# A helical minibinder against a J domain-containing protein

The binder covered a mostly helical face of a J domain-containing protein from Aphanomyces astaci, together with a connecting loop and the C-terminal tail.

Target sequence: MSSTLEQIRVHFGHTDLYKILHVKQSATESELKTAYRKQALKHNLDNADATEKFQLLCTIHAVLSNADSRALYNETGEIDADTSADTKSFNDW

Starting binder, 75 residues in three helices: SPSKRLGRFMGNILMVFEGEPELSVEELARRVADFAIRLARFQYPHLSEEELEEAREKLVEKFRKAIEERRRRRQ

A model of the two together, with the target as the first chain:
């Protein structure tokens, strides 16, 4: 299990990315984007857990929005580390 | 490629606010920058309030440019 999937399990309790975004496995790119926005705004950024959840949501959206990484996830349950969104880092600013 | 990571990070944050009402470029840039600073406060708890404020002002300018470019592309 990738380090990213481990973090997803820790913060959301499971690794079903479609469930985390509250969308069907058939979700279109537009539906994924709408779901990402809804989930991101749902979490209050007043604590570290909510901040980590936001960064993981960015990764989840990136995985499901890329055809190759989505297919890998659908077939194997794995997430390619190179495909996980670069959700770091304030230092890059 | 730090600058590419910054671009993706900014895009991820801007996407959160794409459904907002018709805000001016300036007002949207400030809201998005405030969101980014709230994330930074917990990611980098050792930053002083002065460092965060300086970063916030730099971010407002960066987001203003990004918002203007995105609105131009949607035309």
């Amino acid at each position: 299990m990738s380090s990213t999937l481990e973090q997803i399990r820790v913060h959301f309790g499971h690794t079903d990315l479609y469930k985390i975004l509250h969308v069907k496995q058939s979700a279109t790119e537009s539906e994924l984007k709408t779901a990402y926005r809804k989930q991101a705004l749902k979490h209050n950024l007043d604590n570290a857990d909510a901040t980590e959840k936001f960064q993981l949501l960015c990764t989840i959206h990136a995985v499901l929005s890329n055809a190759d990484s989505r297919a890998l996830y659908n077939e194997t349950g794995e997430i390619d580390a190179d495909t996980s969104a670069d959700t770091k880092s304030f230092n890059d600013w | 490629s730090p600058s590419k990571r910054l671009g993706r990070f900014m895009g991820n944050i801007l996407m959160v606010f794409e459904g907002e009402p018709e805000l001016s470029v300036e007002e949207l840039a400030r809201r998005v920058a405030d969101f980014a600073i709230r994330l930074a406060r917990f990611q980098y708890p050792h930053l002083s309030e002065e460092e965060l404020e300086e970063a916030r002002e730099k971010l407002v300018e960066k987001f203003r440019k990004a918002i203007e470019e995105r609105r131009r592309r949607r035309q």

All structures and outcomes here were computed and have not been checked by experiment. Each step was compared with the working design, the best so far.

## The second helix and the target's central loop

The first step changed binder Arg38, which lay against target Leu45, to Lys. Predicted binding was unchanged. Lysine kept that contact, probably because both side chains offer a long aliphatic stem.

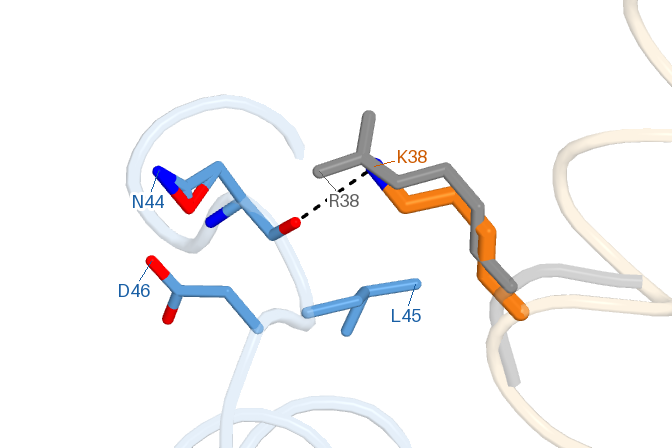
Arg38 to Lys beside target Asn44, Leu45 and Asp46, with the old side chain gray, the new one orange and target residues blue. Throughout, dashed lines are the polar contacts of just the one model drawn; the text counts only contacts that most of the models share.

Binder Phe35, resting on target Leu45 and Phe54, was changed to Tyr. This was predicted to be tolerated. The ring kept both partners, and its hydrogen bond to the target's Ala40 backbone brought no evident benefit.

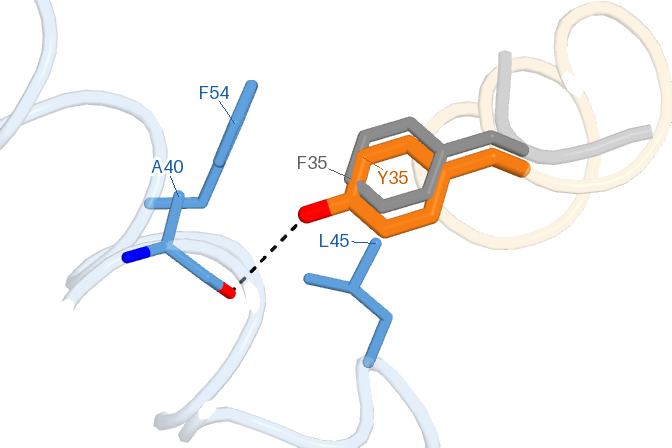
Phe35 to Tyr, with target Ala40, Leu45 and Phe54.

Next came Leu39 to Asn, where the leucine touched target Leu45, Thr51 and Phe54. The modelled interaction was about as strong as before. The binder shifted, and asparagine lost Phe54 but hydrogen-bonded to Thr51, perhaps offsetting the lost packing.

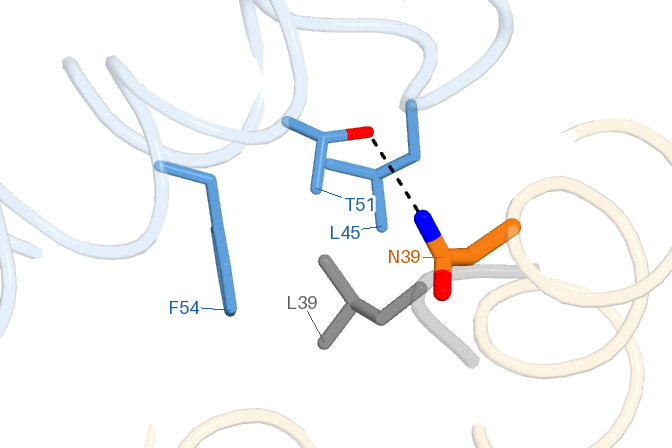
Leu39 to Asn, with target Leu45, Thr51 and Phe54.

Binder Phe42, which met target Leu45, Asp46 and Asn47, became Trp. Predicted binding stayed level. The indole lay against Asp46 and Asn47 and hydrogen-bonded to the Leu45 backbone, suggesting room for a larger ring but little reward. None of these four mutations was kept.

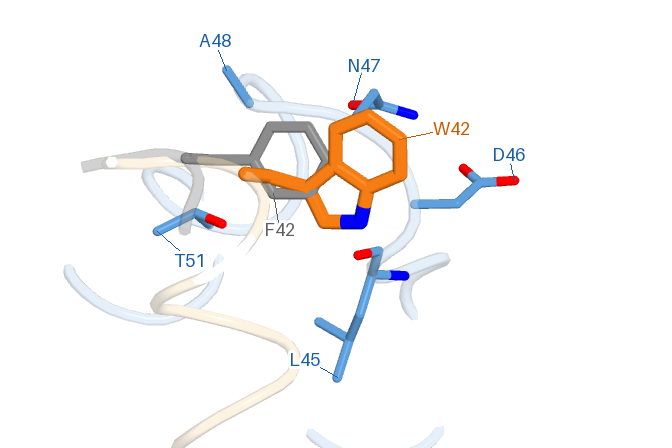
Phe42 to Trp, with the target loop from Leu45 to Ala48, and Thr51.

## Across the three helices

One step combined Arg38 to Glu, Phe42 to Ser and Leu59 to Met. The first two original residues touched the target's Leu45 loop, and the third its Trp93. The set was predicted to be damaging and was dropped. The binder could not be placed reliably. Losing a ring and adding negative charge near target Asp46 might both have hurt, but their effects could not be separated.

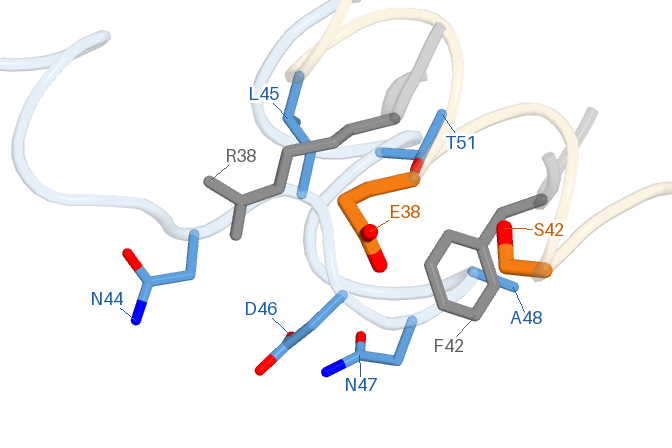
Phe42 to Ser and Arg38 to Glu, with target Asn44 to Ala48, and Thr51.

Another combined Asn12 to Tyr, Phe42 to His and Ala55 to Leu. Binder Asn12 had contacted target Tyr36 and Cys58, Phe42 the Leu45 loop, and Ala55 target Phe90. Predicted binding improved, and this became the working design. The binder settled differently, with Tyr12 spanning target Tyr36, Cys58, His61 and Thr87. His42 hydrogen-bonded to the loop backbone, while Leu55 had no consistent partner at this stage. Fuller packing and a polar ring beside the loop were plausible contributors, though no mutation was tested alone.

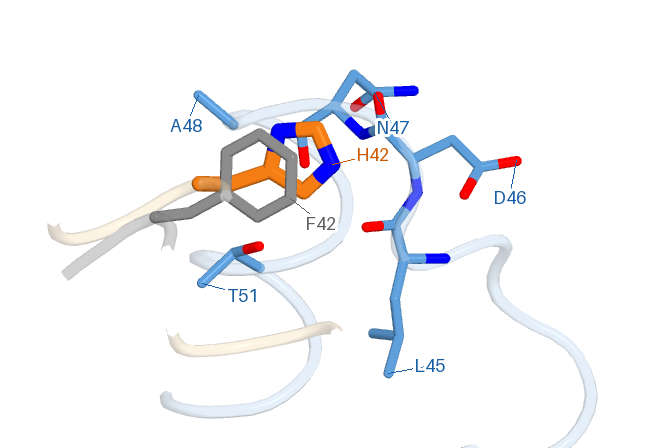
Phe42 to His, with target Leu45 to Ala48, and Thr51.

## The first helix and the loop after it

Binder Gly19, which only grazed target Arg37, was changed to Asp. The modelled interaction got stronger, and the mutation was kept. Aspartate formed a salt bridge with Arg37, probably supplying a countercharge that glycine could not.

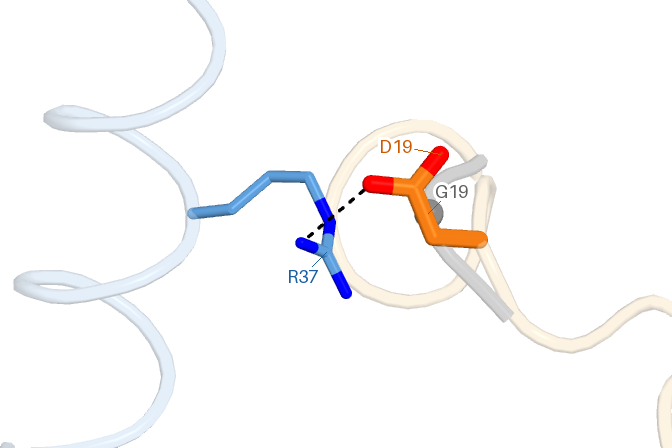
Gly19 to Asp, with target Arg37.

The next mutation was Arg8 to Phe, at a position then making a backbone-to-backbone hydrogen bond with target Asp86. It was predicted to be highly advantageous and was carried forward. The ring settled against target Cys58, Ala62 and Thr87, a patch of small, uncharged residues that probably suited it better than a charged side chain. Binder Ser3 also gained hydrogen bonds to the backbone of target Phe90 and Asn91.

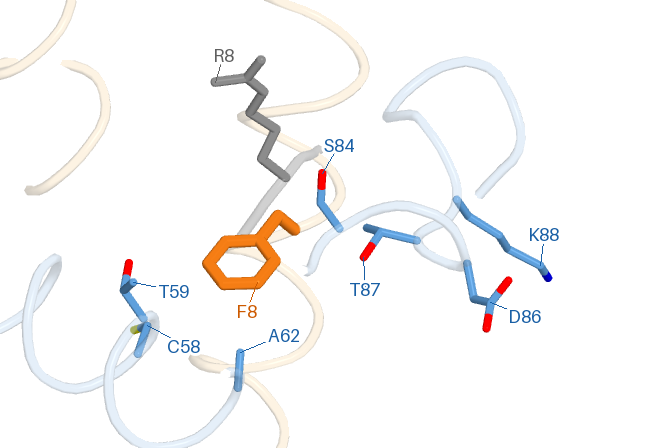
Arg8 to Phe, with target Cys58, Thr59, Ala62, Ser84 and Asp86 to Lys88.

Binder Val16, in contact with target Tyr36 and Leu41, became Leu. Predicted binding was unchanged, so valine stayed. Leucine also reached target Arg37, Ala40 and Phe54, but touching more residues did not translate into a gain.

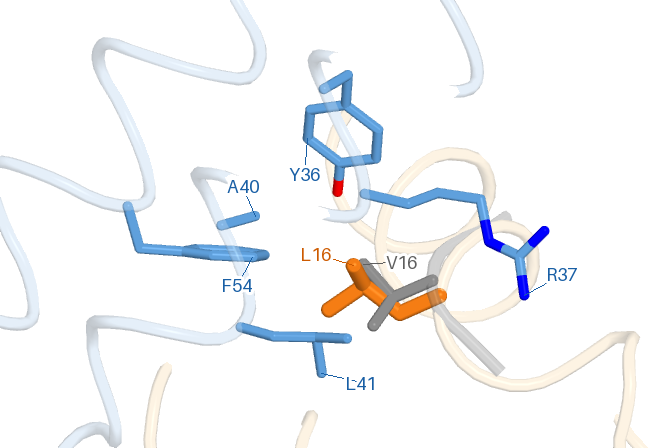
Val16 to Leu, with target Tyr36, Arg37, Ala40, Leu41 and Phe54.

## Around target Gln55

Binder Gln43, hydrogen-bonded to target Gln55, was shortened to Asn. Predicted binding improved, and Asn43 joined the working design. The bond to Gln55 remained, while binder His42 gained one to target Glu52 and binder Lys4 met target Ser84. The shorter amide may have let the helix seat more closely, although its own contacts did not explain the gain.

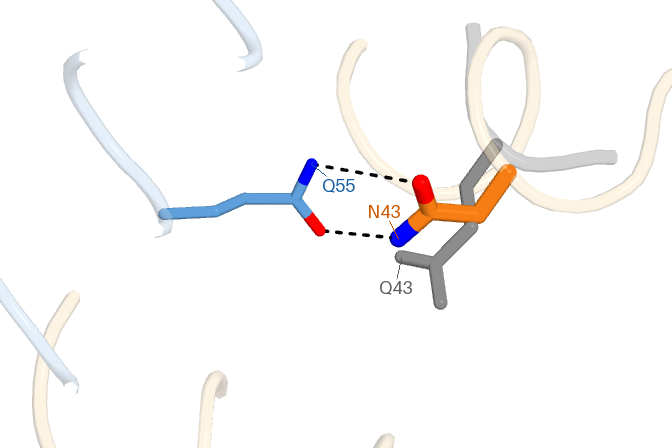
Gln43 to Asn, with target Gln55.

## The target's tail

Binder Leu59, now lying against target Phe90, was changed to Lys. The modelled interaction became much weaker, and the mutation was discarded. Lysine touched target Trp93 instead, the binder moved, and its Ser3 lost hydrogen bonds to the tail. A charged group probably fitted poorly where leucine had supported an aromatic ring.

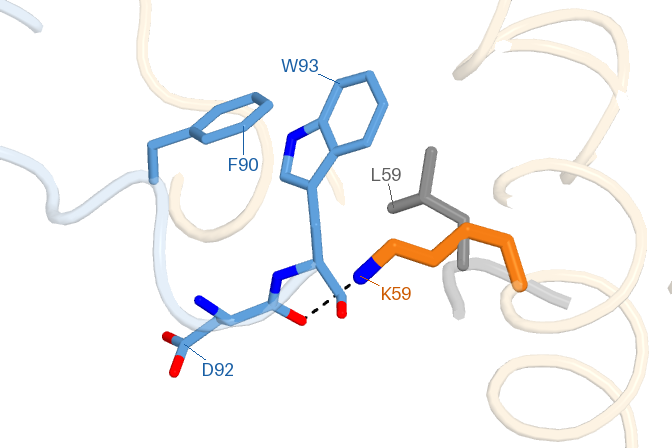
Leu59 to Lys, with target Phe90, Asp92 and Trp93.

Then came Leu14 to Tyr, where the leucine touched target Trp93. This was predicted to be severely damaging, so leucine stayed. Tyrosine found no lasting target contact, and binder Ser3 again lost bonds to the tail. The bulkier, more polar side chain may have disrupted the seat for Trp93.

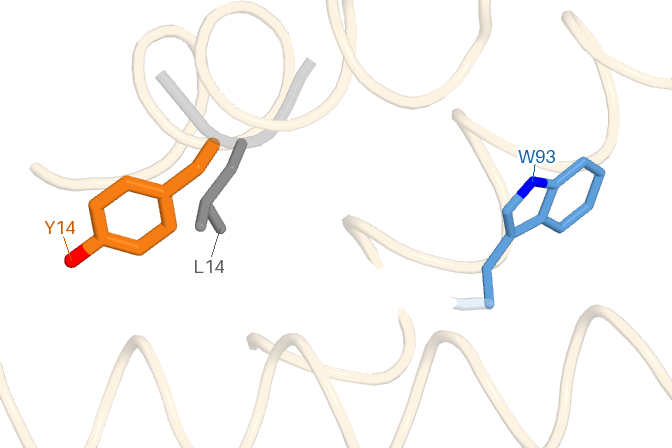
Leu14 to Tyr, with target Trp93.

## Around target Phe54

Phe35 to Tyr was tried on the current working design, where the ring still touched target Leu45 and Phe54. Once more, predicted binding was unchanged. The hydrogen bond went to the target's His43 backbone this time, suggesting that the ring mattered more than the hydroxyl.

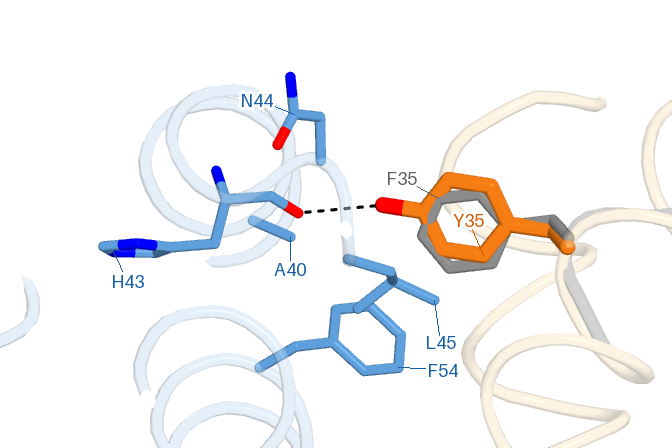
Phe35 to Tyr, with target Ala40, His43, Asn44, Leu45 and Phe54.

Binder Ile13, against target Phe54, became Val. The mutation was predicted to be tolerated. Valine still reached Phe54, so the extra methyl group seemed dispensable.

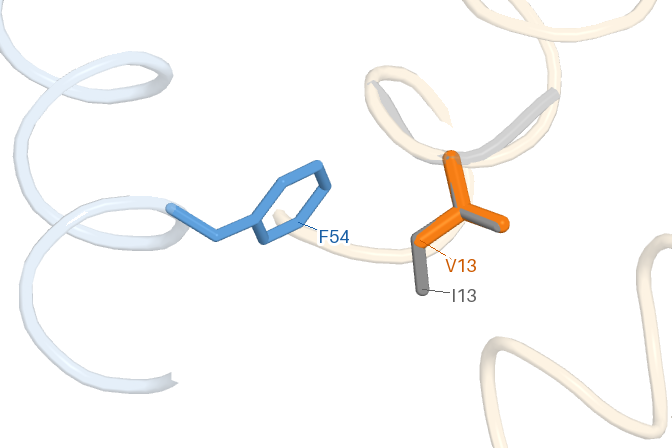
Ile13 to Val, with target Phe54.

Binder Leu39, by now touching target Phe54 and Gln55, was changed to Ile. The modelled interaction held steady. Isoleucine kept both partners and added target Leu45. Together with the earlier asparagine, this suggested a permissive position. None of these three mutations was carried forward.

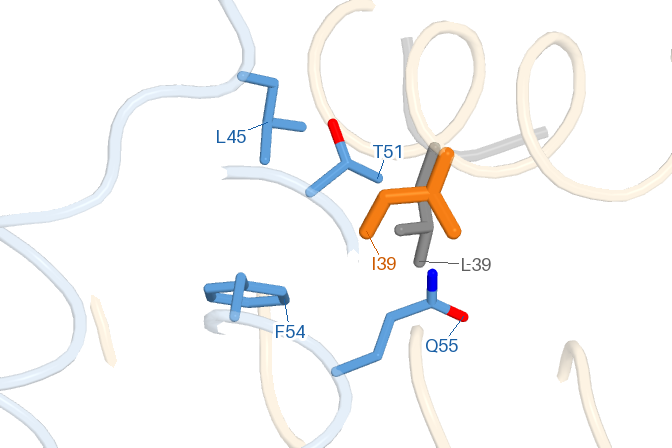
Leu39 to Ile, with target Leu45, Thr51, Phe54 and Gln55.

## Around target Trp93

Binder Phe63, which rested against target Trp93, was changed to Lys. Predicted binding was greatly reduced, and the mutation was dropped. Lysine made no stable target contact, and binder Ser3 lost hydrogen bonds to the tail. Removing an aromatic partner probably loosened Trp93 and its neighbors.

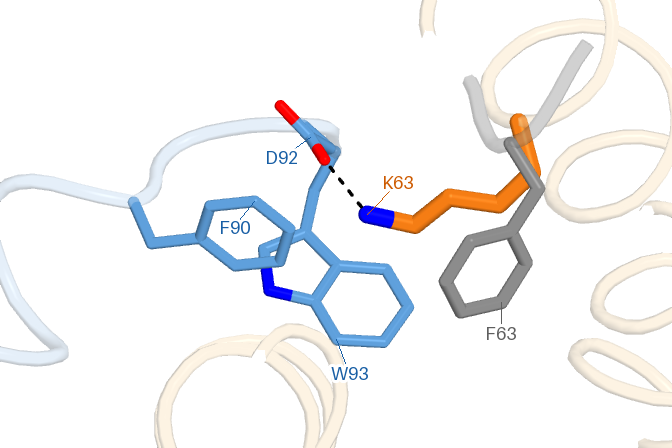
Phe63 to Lys, with target Phe90, Asp92 and Trp93.

## The complete interface

The best design carried Arg8 to Phe, Asn12 to Tyr, Gly19 to Asp, Phe42 to His, Gln43 to Asn and Ala55 to Leu. Its predicted binding was greatly improved over the start, with a confidently modelled interface.

Final binder: SPSKRLGFFMGYILMVFEDEPELSVEELARRVADFAIRLARHNYPHLSEEELEELREKLVEKFRKAIEERRRRRQ

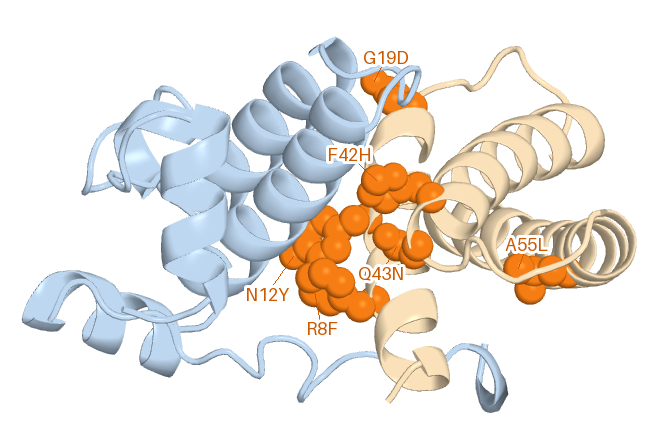
The final complex, with the target pale blue, the binder pale orange and the mutated side chains as orange spheres.

The predictions favored a hydrophobic seat for target Phe90 and Trp93, built from binder Leu14, Leu59 and Phe63, with Ser3 hydrogen-bonding to the tail. They also favored Phe at binder position 8, over target Cys58 and Ala62. Tyr12 lay beside it, though its benefit, like that of His42 and Leu55, was seen only in combination.

Among polar contacts, the predictions preferred Asp at binder position 19, near target Arg37, and the shorter amide at 43, facing target Gln55. Binder positions 13, 16, 35, 38 and 39 accepted conservative changes without gain. The clearest things to avoid were Lys at binder position 59 or 63 and Tyr at 14, each of which disturbed the modelled hold on the target's aromatic tail.